The target is a cysteine-rich CPCC domain-containing protein from Listeria booriae, or possibly one domain of it: MNHEEEVLLECFCCHYLTIKERGNYEICAVCGWEDDGSNNKEIYSNANHMTLLEGQANFQKKHHSIKTIDLEISLKIREKYFLAE

The starting design is a 92-residue minibinder: MLEEKIKKALEIIKETLKGYKDLVIVEILVNEEEDFVIFHVRLIAFDEKEEEYLILVFIVIFYEGTVYVSSEFIDNRDKEEYLEKAKEILNN

Predicted starting complex, target first:
Amino acid sequence: MNHEEEVLLECFCCHYLTIKERGNYEICAVCGWEDDGSNNKEIYSNANHMTLLEGQANFQKKHHSIKTIDLEISLKIREKYFLAE
Amino acid sequence: MLEEKIKKALEIIKETLKGYKDLVIVEILVNEEEDFVIFHVRLIAFDEKEEEYLILVFIVIFYEGTVYVSSEFIDNRDKEEYLEKAKEILNN
Repeated sequence: MNHEEEVLLECFCCHYLTIKERGNYEICAVCGWEDDGSNNKEIYSNANHMTLLEGQANFQKKHHSIKTIDLEISLKIREKYFLAE
Repeated sequence: MLEEKIKKALEIIKETLKGYKDLVIVEILVNEEEDFVIFHVRLIAFDEKEEEYLILVFIVIFYEGTVYVSSEFIDNRDKEEYLEKAKEILNN
């Protein structure tokens, strides 16, 4: 039996390939963003309680979309995924 | 095993907040993978000193036998929404 190749989609917050199904409110394993399907930086995300732009800024500073996460654990998790280009 | 990790995550949160009242879990989100489990736990607690409800997110990560915990206040823009959800939960 051939297993379907699992294609991971880009998390719009951190840009790692972590999302299995677009717009299904999955938690990105890398940054914690809940994928509501929107790639609009200025729209307030009710699921995440901030705009996508705010989540992206948080990830750059805090290693997570919401709050500061230990860099060591963040790096360990990132190793399991590919960064989108 | 997920149930055991949920129980442990909630125990950690309750211990951290043992000095607070009216603790209500509003939402638990889970990302379970082969090597790790991540919980986002959103909750309300009453701070008697400030006479105010706190809206918190705890992020609990189980990775290879280690538990990482972080917490932060949720944006004030959503405070009313969370308080309404908590009232609904407490009434049922």

All structures and binding effects described here are computed predictions, and none has been measured.

The binder lays a four-stranded sheet across the site. Its first two strands cover target I27, A29, G32 and E34, with salt bridges to target K20 and K80 at one end. The other two meet the target's H64 to I69 loop and the helix carrying I73, while the binder's second helix reaches target Y44 and H49.

Each variant is built on the template, meaning the best design so far, and compared with it. Residues belong to the binder unless marked as the target's.

## Variant 1: E72S

E72S is expected to enhance affinity greatly. On strand 4, E72 forms a salt bridge with target K67; serine still touches the lysine but gives up the charge pairing. Elsewhere, R42 gains contact with target H49, and I59 loses target K67 and I69. The smaller side chain may let the sheet settle better, and an exposed salt bridge is often worth little. S72 is carried forward.

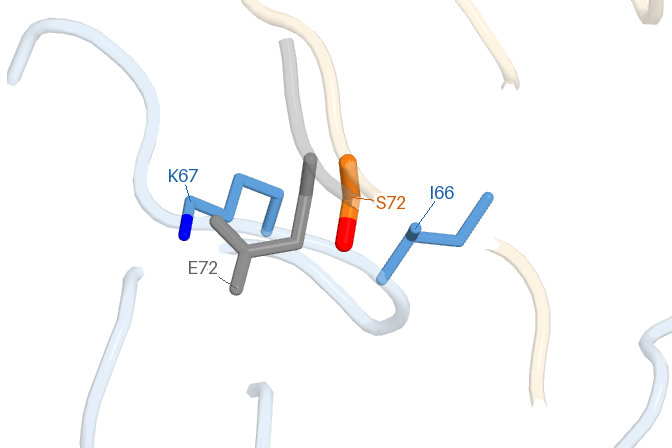
E72S beside target I66 and K67, with the old side chain gray, the new one orange and target residues blue. These views use one predicted model apiece and draw its polar contacts as dashes; the description keeps to bonds found in a majority of the models.

## Variant 2: Y82F

The calculation strongly disfavors Y82F. On helix 2, Y82 rests against target H49 and hydrogen-bonds to it, whereas the variant cannot be placed reliably on the target. Phenylalanine lacks only the hydroxyl, which suggests that this hydrogen bond matters.

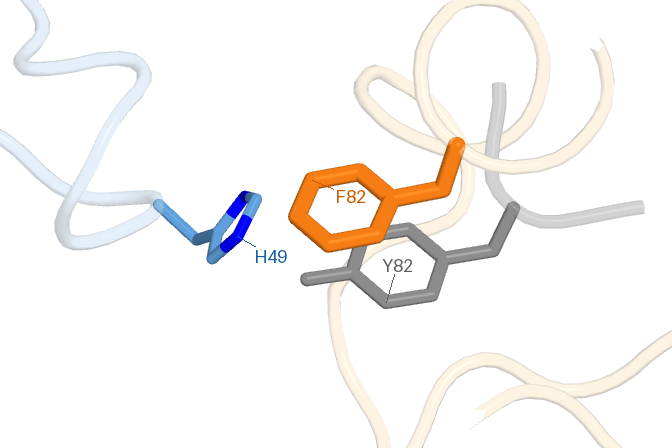
Y82F with target H49.

## Variant 3: E33D

E33D is predicted to be very harmful. E33, on strand 1, makes the salt bridge to target K20. Aspartate keeps the charge but is one carbon shorter, so it may not reach, though the modelled complex is too uncertain to confirm this.

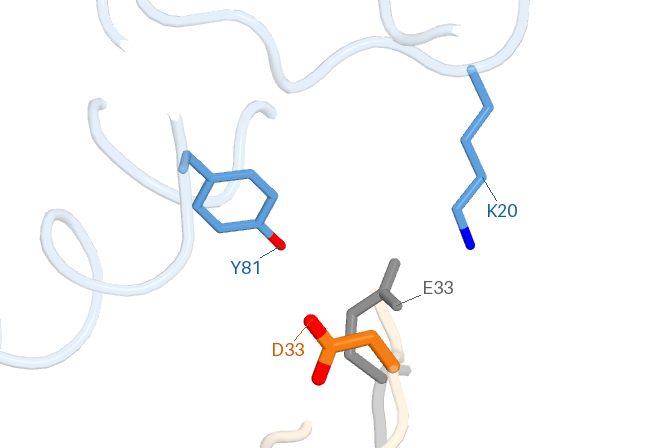
E33D overlaid on the template's pose, with target K20 and Y81.

## Variant 4: N31L

With N31L, the design is expected to be a stronger binder. On strand 1, asparagine hydrogen-bonds to the backbone of target I27; leucine instead lies against target I27 and A29. Covering this nonpolar patch is probably worth more than the lost bond. L31 joins the template.

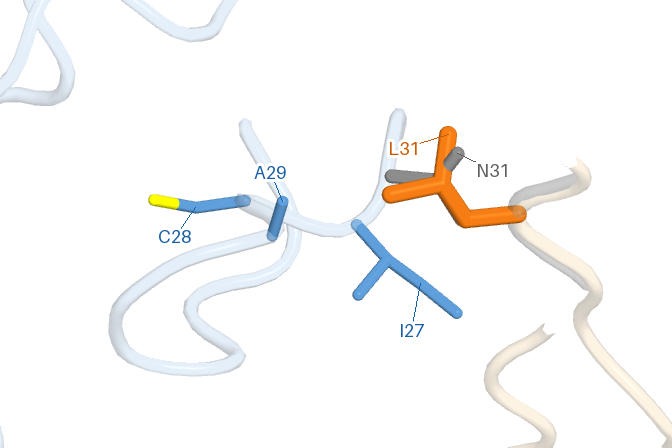
N31L with target I27, C28 and A29.

## Variant 5: L31P and D35T

Together, L31P and D35T are expected to reduce affinity sharply. L31 covers target I27 and A29, and the loop residue D35 pairs with target K80; the variant has no dependable binding arrangement. Proline tends to disrupt strands and threonine removes the charge, so either edit could be responsible.

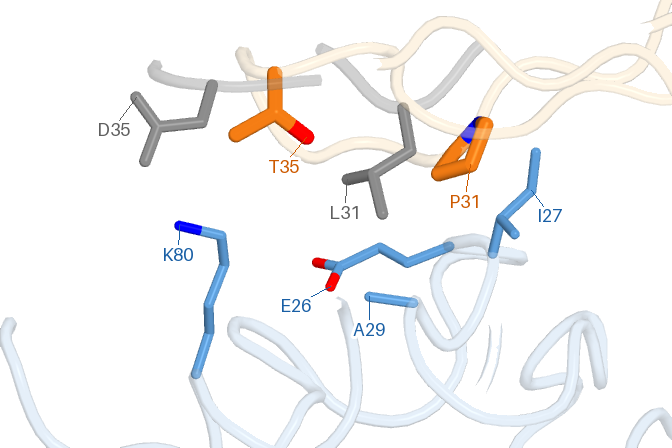
L31P and D35T overlaid on the template's pose, with target E26, I27, A29 and K80.

## Variant 6: H40K

H40K is disfavored by the calculation. In the current template, this strand 2 histidine touches target I27, G32 and E34 and hydrogen-bonds to the glutamate. Lysine makes a salt bridge to target E34 and a hydrogen bond to the backbone of target G32, while V57 picks up target I66. Contact with target I27 disappears, however, and the new interactions apparently do not make up for the fit of the ring.

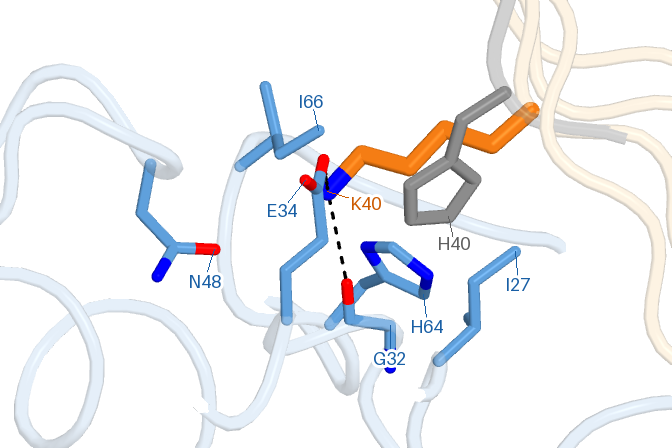
H40K with target I27, G32, E34, N48, H64 and I66.

## Variant 7: S71I

S71I is expected to give a weaker binder. On strand 4, serine only grazes target K67. Isoleucine finds no lasting partner, although neighboring S70 gains contact with target I69. These small shifts do not explain the result.

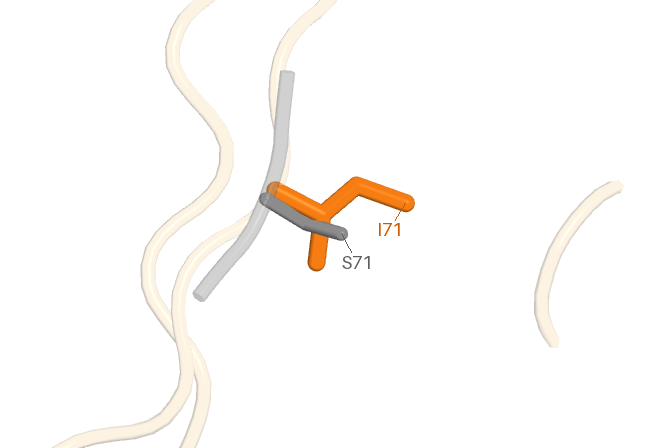
S71I, with no target residue near enough to be drawn.

## Variant 8: E33D

E33D, now in a template carrying L31, is again strongly disfavored by the calculation. Glutamate still pairs with target K20, and shortening it again leaves the binder's placement uncertain. The nearby leucine does not seem to relax the need for length here.

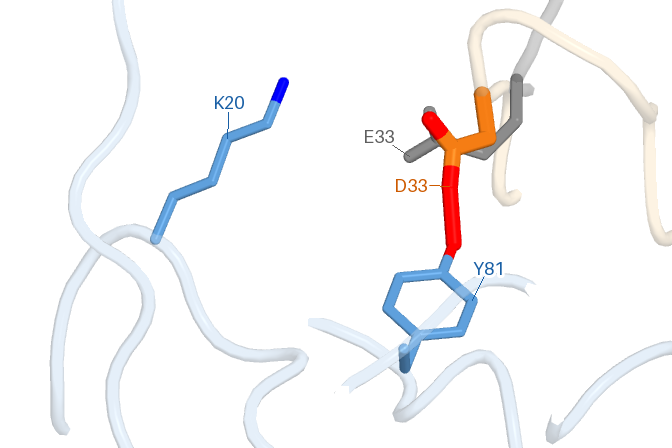
E33D with target K20 and Y81.

## Variant 9: H40L and S70D

The pair H40L and S70D is predicted to be highly harmful. H40 hydrogen-bonds to target E34, and S70, on strand 4, to the backbone of target T68. Leucine's side chain cannot donate a hydrogen bond, and neither can charged aspartate's. No trustworthy complex emerges, and this variant alone cannot separate the two effects.

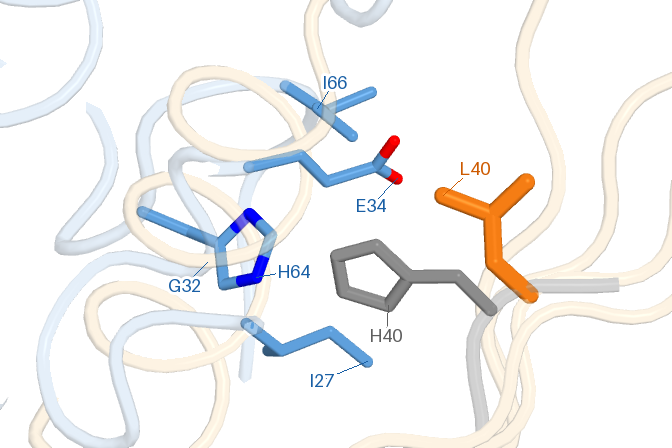
H40L overlaid on the template's pose, with target I27, G32, E34, H64 and I66.

## Variant 10: I74Y and D78V

Combining I74Y with D78V is expected to reduce affinity severely. The loop residue I74 leans on target H49, while D78, on helix 2, hydrogen-bonds to target Y44 and H49. The new contacts cannot be assigned with confidence. Tyrosine may crowd the site, the loss of aspartate's bonds may be costly, or both.

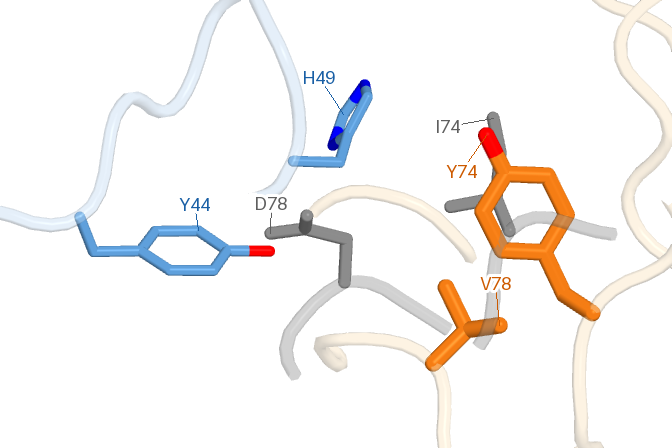
I74Y and D78V overlaid on the template's pose, with target Y44 and H49.

## Variant 11: L31E

L31E is expected to make a far weaker binder. Leucine's contacts with target I27 and A29 give way to an unresolved interface. A likely reason is the cost of burying a charge against nonpolar side chains.

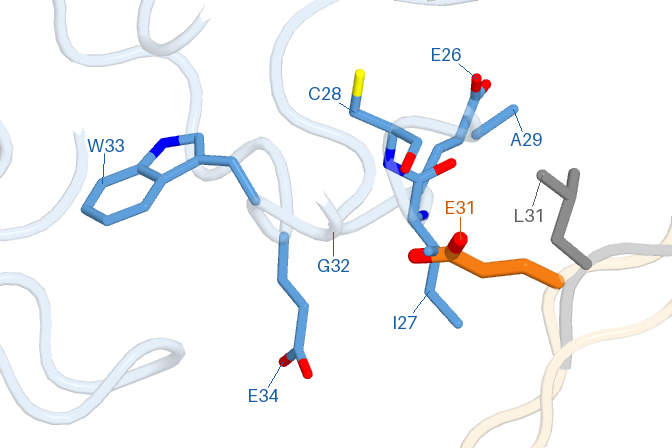
L31E overlaid on the template's pose, with target E26, I27, C28, A29, G32, W33 and E34.

## Variant 12: L31Y

L31Y is heavily disfavored by the calculation. Tyrosine could in principle cover target I27 and A29 as leucine does, but the variant finds no convincing fit. Its long, rigid side chain may be too bulky for this patch.

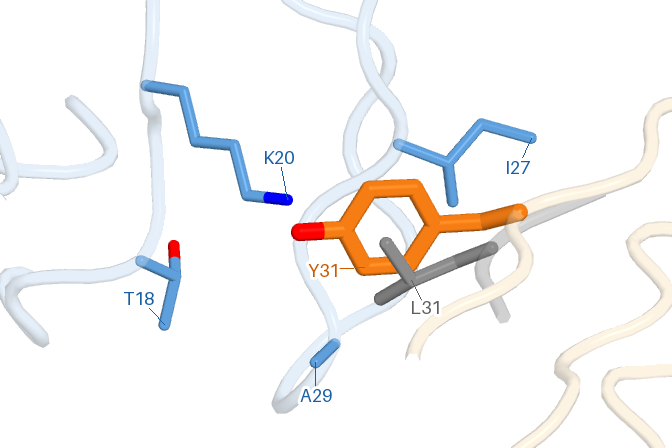
L31Y with target T18, K20, I27 and A29.

## Variant 13: L29F

L29F is predicted to be harmful. On strand 1, leucine sits against target I27 and E34; phenylalanine keeps both and adds target Y25. The contacts do not account for the loss, a reminder that touching more of the target need not mean fitting it better.

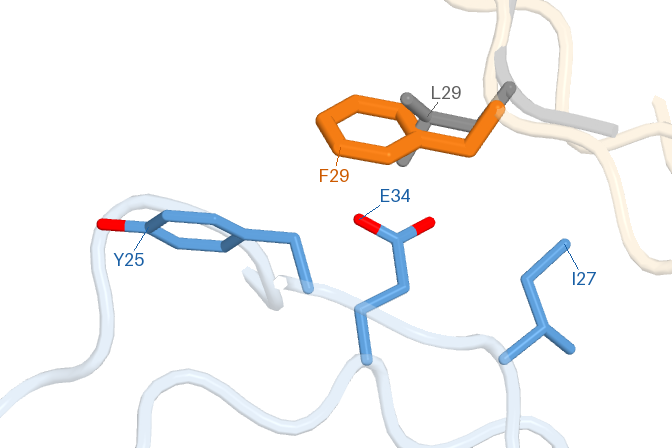
L29F with target Y25, I27 and E34.

## Variant 14: I55L and D78W

I55L and D78W together are predicted to be helpful. Position 55, on strand 3, has no persistent target contact before or after. At 78, tryptophan keeps a hydrogen bond to target Y44, loses the one to target H49, and spreads across target Y44, N46 and H49, while Y82 stops packing against that histidine. The broad ring plausibly suits this loop, but neither edit is tested alone, so both share the credit and both enter the template.

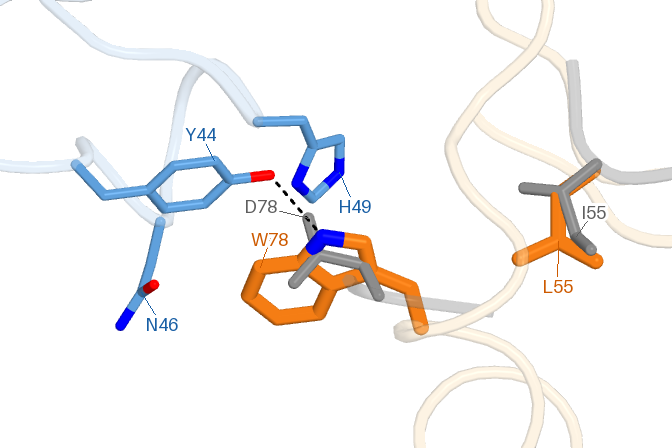
D78W and I55L with target Y44, N46 and H49.

## Variant 15: R77M

R77M is expected to reduce affinity greatly. On helix 2, arginine only brushes target Y44, and methionine makes fuller contact. S71 also gains a backbone hydrogen bond to target K67, and Y82 again rests on target H49. However, E33 loses its salt bridge to target K20, I61 leaves target I73, and Y68 leaves target D70. The binder may shift toward one end of the site at the other's expense.

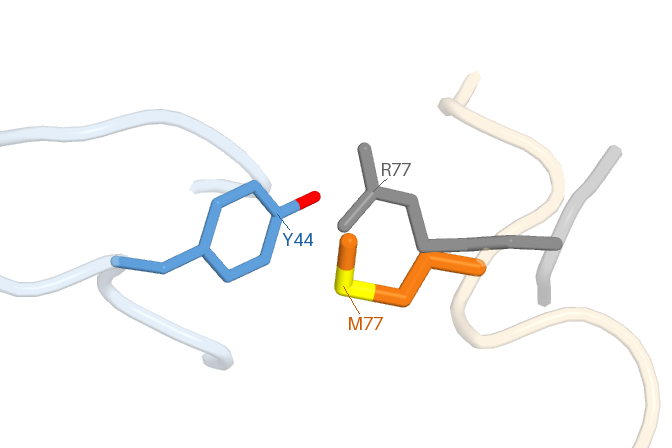
R77M with target Y44.

## Variant 16: H40L

On its own, H40L is predicted to be very harmful. Histidine lies against target I27 and G32 and hydrogen-bonds to target E34; with leucine, no reliable complex is modelled. The edit therefore does damage without S70D, perhaps by leaving the target glutamate short of a polar partner.

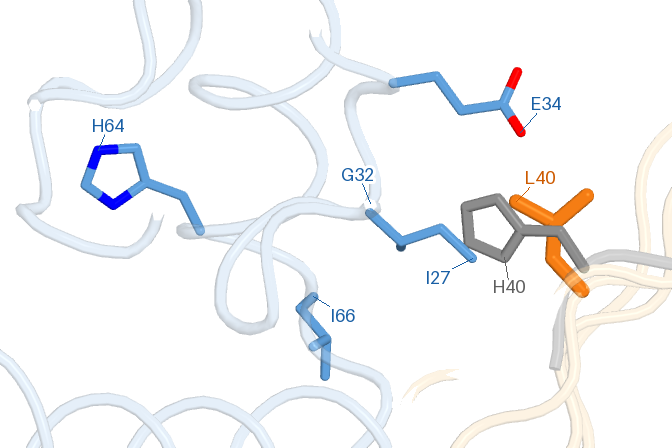
H40L with target I27, G32, E34, H64 and I66.

## The resulting design

The best design overall carries N31L, I55L, E72S and D78W: MLEEKIKKALEIIKETLKGYKDLVIVEILVLEEEDFVIFHVRLIAFDEKEEEYLLLVFIVIFYEGTVYVSSSFIDNRWKEEYLEKAKEILNN

It is expected to be a much stronger binder than the start, and its interface is modelled with confidence.

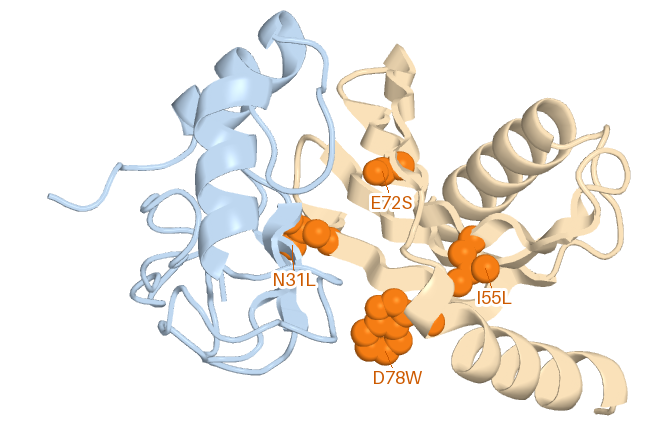
The whole final complex, with the target pale blue, the binder pale orange and side chains that differ from the start as orange spheres.

## What this target wants

At the center of the site, the predictions favor medium-sized aliphatic side chains over target I27 and A29, supplied by L29, L31 and the untested I38. Beside them, position 40 seems to need both a compact ring and a hydrogen bond to target E34, since histidine outranks lysine and leucine.

At one edge, the calculation prefers glutamate at 33, long enough to reach target K20. Around target Y44 and H49, it favors the hydroxyl of Y82, arginine at 77 and, in combination with L55, tryptophan at 78. Along strand 4, it prefers small serines at 71 and 72, even at the price of a salt bridge to target K67.

The predictions argue against aromatic bulk at 29 or 31, a negative charge at 31, a shorter acid at 33, and nonpolar replacements that remove the hydrogen bonds at 40 or 82.